A histidine on one of the target's strands sits in the middle of this site, with side chains from a binder helix gathered around it. The target is an Actinomycetes protein containing a dimethylamine monooxygenase subunit DmmA-like C-terminal domain, and the binder is a 94-residue minibinder.

Target sequence, possibly just one domain of the protein: MTTAEITTAPLHTTGRNPRDPSPPATSLPRWAPAPPPVDDTSSEQMLVICDGDAGAGDHWLRELRSRGIEPLQVRVRAPRLCAPVPVHTAEERGLTGLSQLRRMLDTATVGLRLLVTGTEWQVLTVTAAALECGLLRSEIRAVATSPGISGDPVPLIVFCVHCEAETLSPAAAPGGTVTCAGCGRLLDIHPHVNSSRARYLGSDATAGELT

Starting binder: SRRVTLEQFLSESVDTSGVTAGSLLKALLEATPNATPREQERLLIVIDAILNDFDELRTADALREFLLDLLRENGIDEDELIRIAAPYLIEVRR

The two are predicted to dock like this:
């Protein structure tokens, strides 16, 4: 089973009063600490390695090779950006290698199994592309190395609830901020993601101030 | 721009045809930090559902129908959601 489905697993928030009974709920996926085992019922395997992989790619490659299986390998990388940009200007929705991945998935035979590892945004993006190309969730194994509110900035896309523009940030995290490329608002990035589009919710960081 | 309450949106007591999934999400997100943990669970269900169906929710009527069905399917009391969201107004796009 893929773990891209939203779970109710709680995440703590930095700076909360310790007397609070629980942290706010989050819709971010909960990723296993170790890569799930390969599904070796098919000899046709594709290994997608995104940025931020912390060894799952090598682990899966060794597991497959121990069974005499050589996977197709694809590298998917975030663009190198100095500042946030509108998503509509990024040809590949911000990922180098995604077009190649789609072409390979379109020509794949029935029974292909997909293994994907990397940052959460990239893993969700690749998973969504695979589903669009006709893979079933049961055919996808995924693990992310920078889950949710872990704090390390990574590339991700933020949806602005105010102007509905999408901003690709080169370095952000839920709990942080980003300036909307559409309307210029400073957005809080919430721990809520549209998994099928790999977009994080953003809303005006100054909303709700007392003054 | 004009603003309405969740109650006004659901009851159609004023013209709410300019309410969008985005403006509703904004109001629900604003309500979340001040809600109790149980209320946050209800808000999470609604926020996630709207977010994941966002591309299909293109009219206020579609959004309203979706929300009412969602509340019924999840056993979420409409009046309780209205109370949680009452201080957080929904922007209306003209």

Every structure and every change in binding here is computed, and none is measured. Each mutant is made from the current lead, initially the starting binder, and compared with it.

The first change is Leu25Glu, in binder helix 2, where the leucine rests against target Val161. Predicted binding is reduced, and the mutant cannot be placed reliably on the target. A carboxylate probably pays too much to shed its water beside this nonpolar patch.

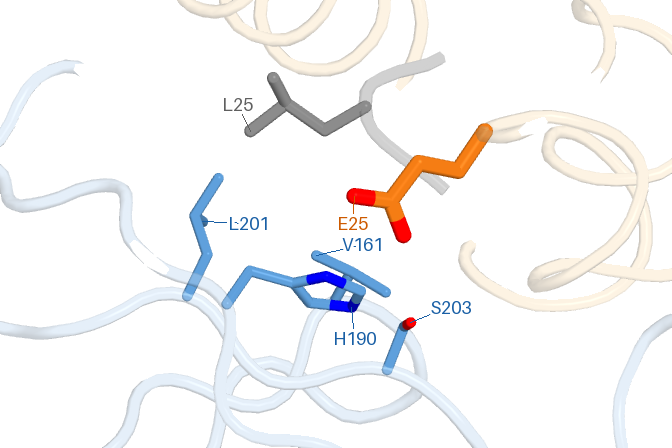
Leu25Glu overlaid on the earlier pose, with the old side chain gray, the new one orange, and target Val161, His190, Leu201 and Ser203 blue. Only one of the repeated predictions is pictured each time, with dashes for its possible hydrogen bonds; the discussion ignores those that don't recur across predictions.

Asp48Pro replaces a helix 3 residue that hydrogen bonds to target Ser27 and to the central histidine, His192. It comes out behind in the prediction, with no dependable binding geometry. Proline cannot make those bonds and tends to distort helices, so either effect could be responsible.

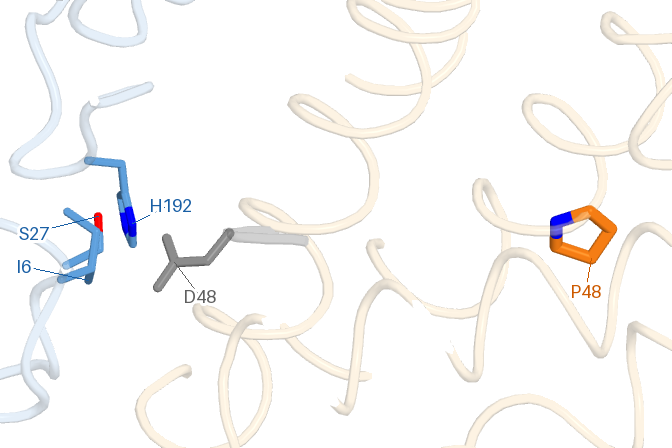
Asp48Pro overlaid on the earlier pose, near target Ile6, Ser27 and His192.

Further along helix 3, Asp55 forms salt bridges with target Arg197 and Arg199. With Asp55Glu, predicted binding is essentially unchanged. The binder shifts, the glutamate pairs only with Arg197, and binder Asp48 loses its bond to His192. Keeping the negative charge may be enough here.

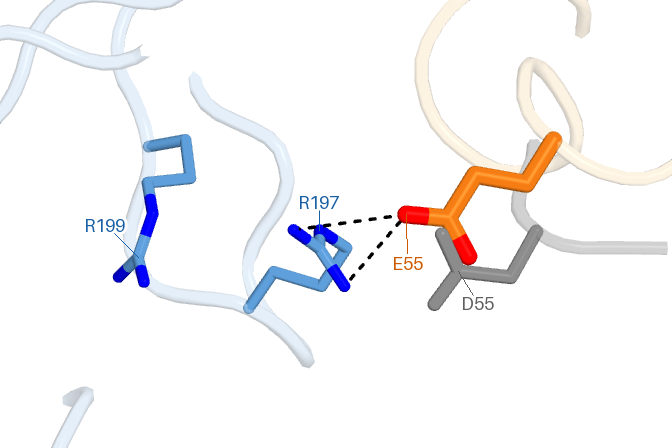
Asp55Glu beside target Arg197 and Arg199.

Gln40Phe puts an aromatic ring at a helix 3 position with no lasting target contact. The mutant is a poorer predicted binder. Its placement is uncertain, and the contacts do not explain the loss.

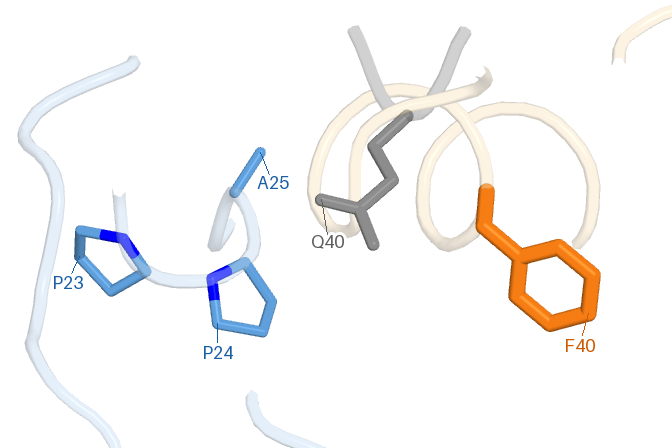
Gln40Phe overlaid on the earlier pose, near target Pro23, Pro24 and Ala25.

Leu29Val shortens a helix 2 side chain that lies against target His190 and Leu201. The prediction comes out about level. Valine only grazes Leu201, the binder moves, and its Asp48 stops bonding to target Ser27. A smaller hydrophobic residue seems tolerable.

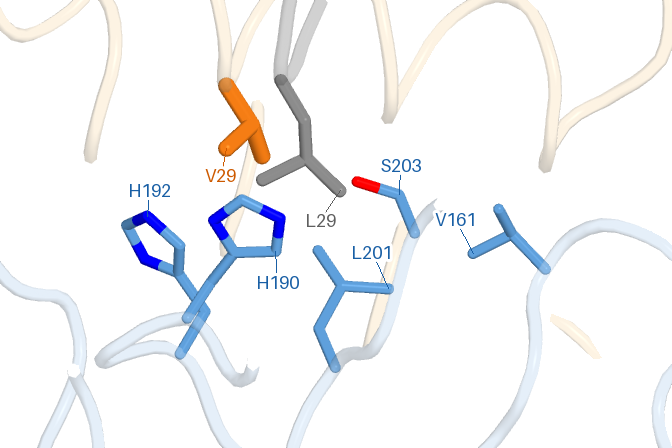
Leu29Val among target Val161, His190, His192, Leu201 and Ser203.

Leu51, in helix 3, nestles against target His192, Val193, Asn194 and Leu201, with a backbone hydrogen bond to Asn194. With Leu51Phe, predicted binding is greatly improved. In an adjusted pose, the phenylalanine keeps those interactions and also reaches target Phe159, Arg199 and Tyr200, while binder Asn52 gains a bond to the Val193 backbone. The broad ring probably fills space on the strands that leucine leaves open. This mutant becomes the current lead.

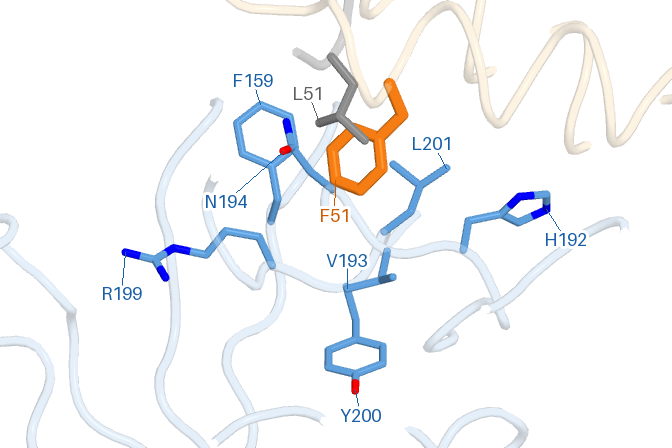
Leu51Phe with target Phe159, His192, Val193, Asn194, Arg199, Tyr200 and Leu201.

Leu25Val trims the helix 2 leucine that touches target Val161. The predicted effect is neutral. Valine meets target Leu201 instead, and as the binder resettles, its Phe54 picks up Val161 while its Asn52 loses bonds to the backbone of target Val193 and Ser195. Set beside the glutamate result, this suggests that nonpolar character matters more than exact shape at position 25.

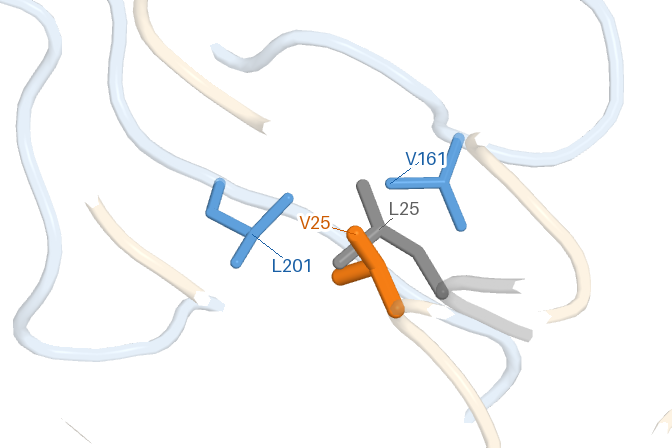
Leu25Val beside target Val161 and Leu201.

Arg72Lys exchanges positive residues in helix 4, where the arginine has no persistent target contact. Predicted binding stays about the same. The pose moves, but lysine also remains clear of the target.

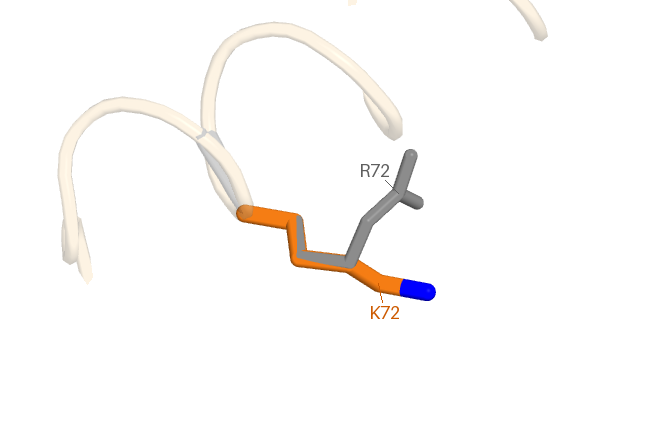
Arg72Lys, with the old binder overlaid on the new pose and no target residue close enough to draw.

Arg38Asn removes a charge from a helix 3 position that does not steadily engage the target. It finishes level with the current lead in the prediction. Despite some repositioning, asparagine finds no partner either.

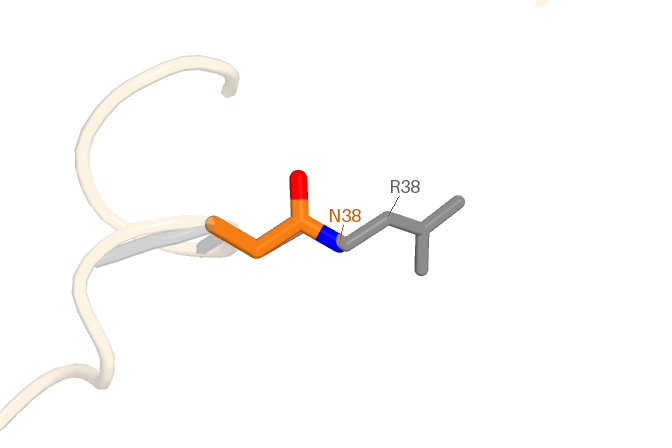
Arg38Asn, with the old binder overlaid on the new pose and no target residue in drawing range.

In helix 5, Glu80Leu makes a residue with no regular target contact hydrophobic. There is no appreciable predicted effect. Leucine forms no lasting contact, so its greasy surface presumably goes unused.

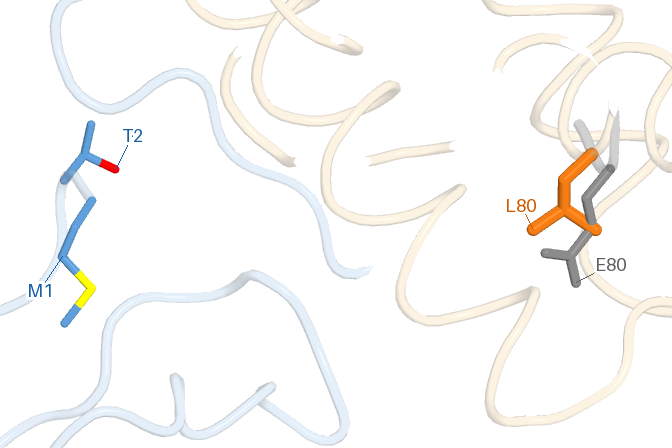
Glu80Leu with target Met1 and Thr2.

Asn74His alters helix 4, at another position lacking a stable partner on the target. Predicted binding is about unchanged. The binder shifts without bringing the histidine into steady contact.

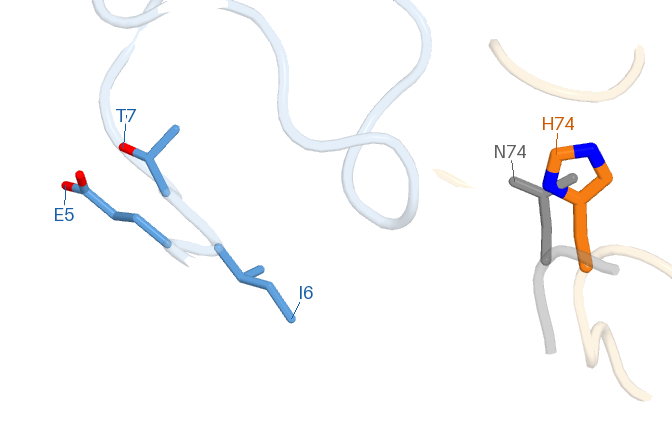
Asn74His with target Glu5, Ile6 and Thr7.

Leu29Asn puts an amide in place of the leucine lying on target His190 and Leu201. The predicted effect is strongly negative. Asparagine touches and hydrogen bonds to His190 but leaves Leu201, and in the altered pose binder Asn52 loses its bond to the backbone of target Val193. Since valine is tolerated in the starting binder with little contact, the likelier problem is a polar group in a nonpolar spot, a cost the new bond does not repay.

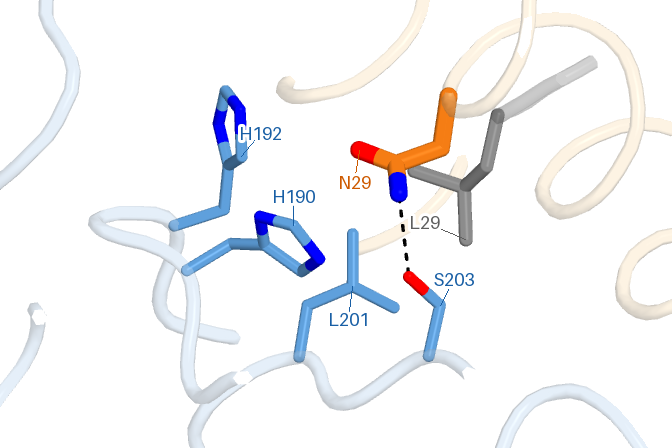
Leu29Asn among target His190, His192, Leu201 and Ser203.

Glu41Gln neutralizes a helix 3 residue with no consistent target contact. The mutant is an equivalent predicted binder. After a shift in pose, glutamine brushes target Pro23, apparently too lightly to matter.

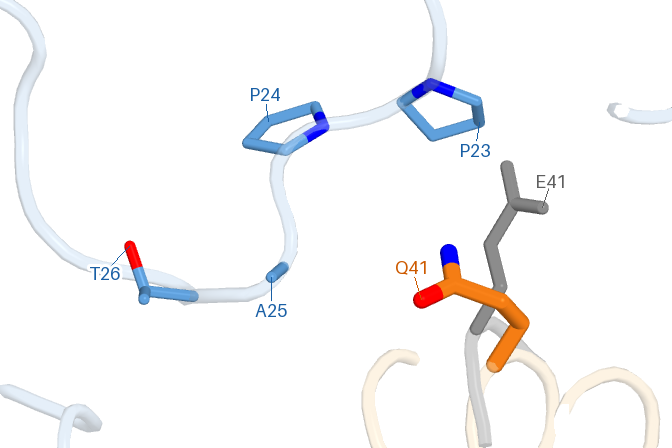
Glu41Gln near target Pro23, Pro24, Ala25 and Thr26.

Leu44Asn changes a helix 3 leucine that, in the current lead, leans on target Thr26 and His192. This mutant comes out ahead in the prediction. The binder readjusts, and asparagine stays against His192 while letting go of Thr26. A small polar side chain may suit these polar neighbours, though the contacts alone do not explain the gain. The current lead now carries Phe51 and Asn44.

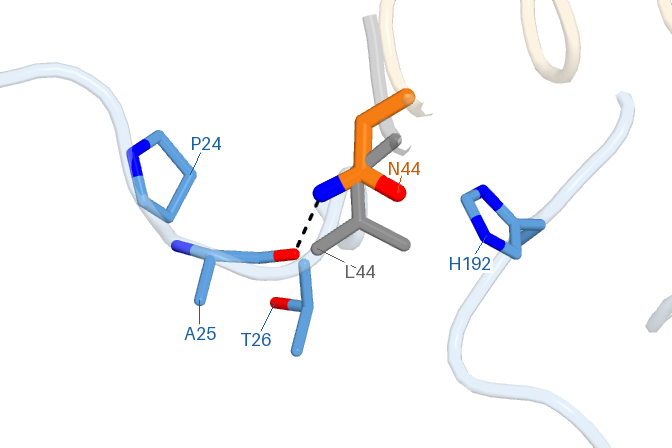
Leu44Asn with target Pro24, Ala25, Thr26 and His192.

Glu30Met replaces a helix 2 glutamate that touches target Ala207. Predicted binding holds steady. Methionine keeps that contact, and binder Leu25 adds one with target Leu201. The charge at position 30 seems dispensable.

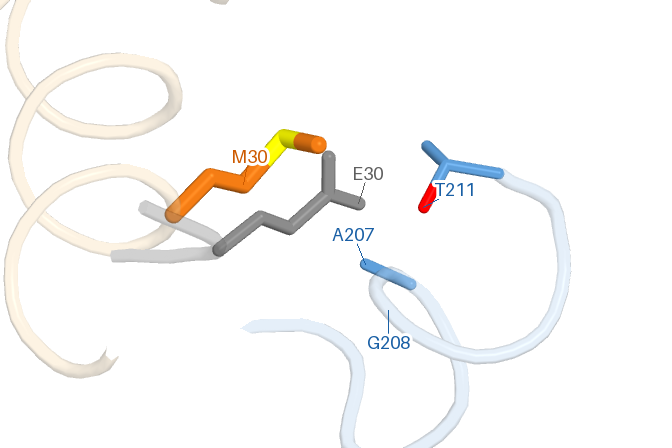
Glu30Met near target Ala207, Gly208 and Thr211.

Glu41Lys reverses the charge of a side chain that now skims target Pro23. The prediction shows little difference. Lysine touches the proline just as faintly, which, together with the glutamine result, suggests that charge matters little here.

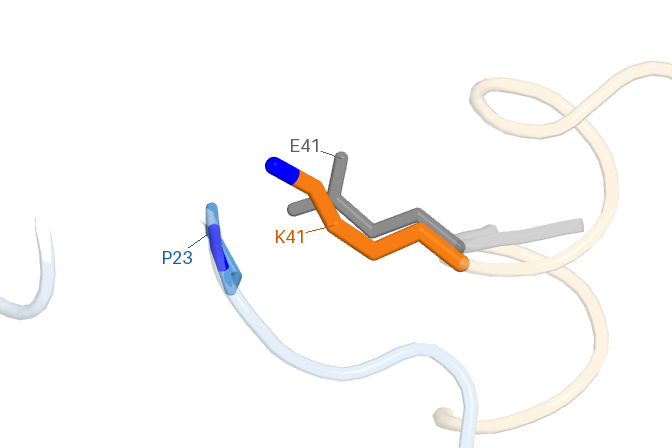
Glu41Lys beside target Pro23.

Ile47, in helix 3, presses against target His192. With Ile47Ser, predicted binding is reduced. Serine hardly reaches the histidine, and added contacts from binder Leu25 to target Leu201 and binder Asn44 to target Ala25 do not compensate. The histidine ring probably benefits from isoleucine's nonpolar bulk.

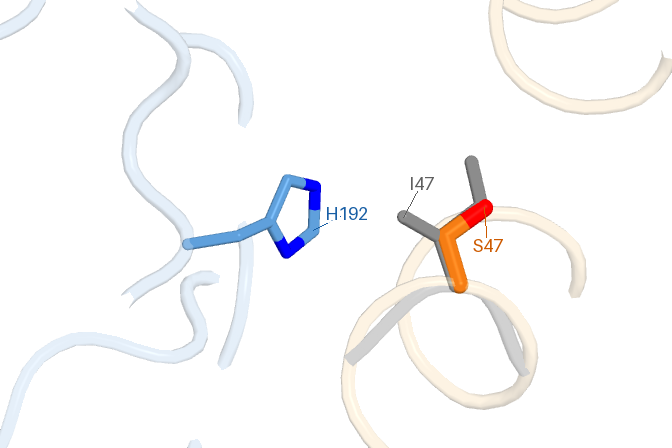
Ile47Ser beside target His192, with the old binder overlaid on the new pose.

Phe54Tyr adds a hydroxyl to the helix 3 ring that sits against target Phe159 and Glu164. The mutant is a better predicted binder. Tyrosine preserves both contacts and hydrogen bonds to Glu164, a plausible source of the gain. Elsewhere, binder Asp55 gains a salt bridge to target Arg199, while binder Asp48 loses its bond to His192. The change is kept.

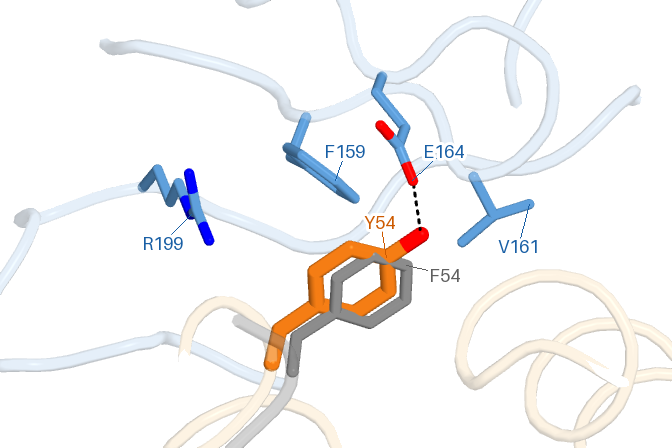
Phe54Tyr with target Phe159, Val161, Glu164 and Arg199.

The best design overall combines Leu44Asn, Leu51Phe and Phe54Tyr. Its predicted binding is far better than that of the start, and its interface is modelled with confidence.

Final binder: SRRVTLEQFLSESVDTSGVTAGSLLKALLEATPNATPREQERLNIVIDAIFNDYDELRTADALREFLLDLLRENGIDEDELIRIAAPYLIEVRR

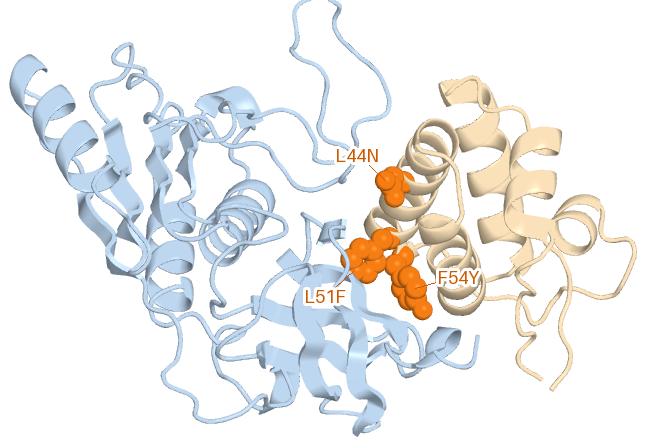
The whole final complex, with the target pale blue, the binder pale orange, and the side chains that differ from the start as orange spheres.

Against this target, the predictions favor a binder whose helix 3 lays two aromatic rings on the strands: phenylalanine at 51, spanning target Phe159, His192 and Leu201, and tyrosine at 54, bonding to target Glu164. Around target His192, they favor nonpolar bulk at 47 and asparagine at 44, which hydrogen bonds to the histidine in the final model. Binder Asn52 bonds to the target backbone, and either acidic residue at 55 can pair with target Arg197. On helix 2, positions 25 and 29 do best staying hydrophobic, with leucine or valine facing the patch around target Val161 and Leu201. Positions 30, 38, 41, 72, 74 and 80 are indifferent to the changes tried. The predictions argue against glutamate at 25, phenylalanine at 40, a small polar residue at 47, proline at 48 and, most of all, a polar amide at 29.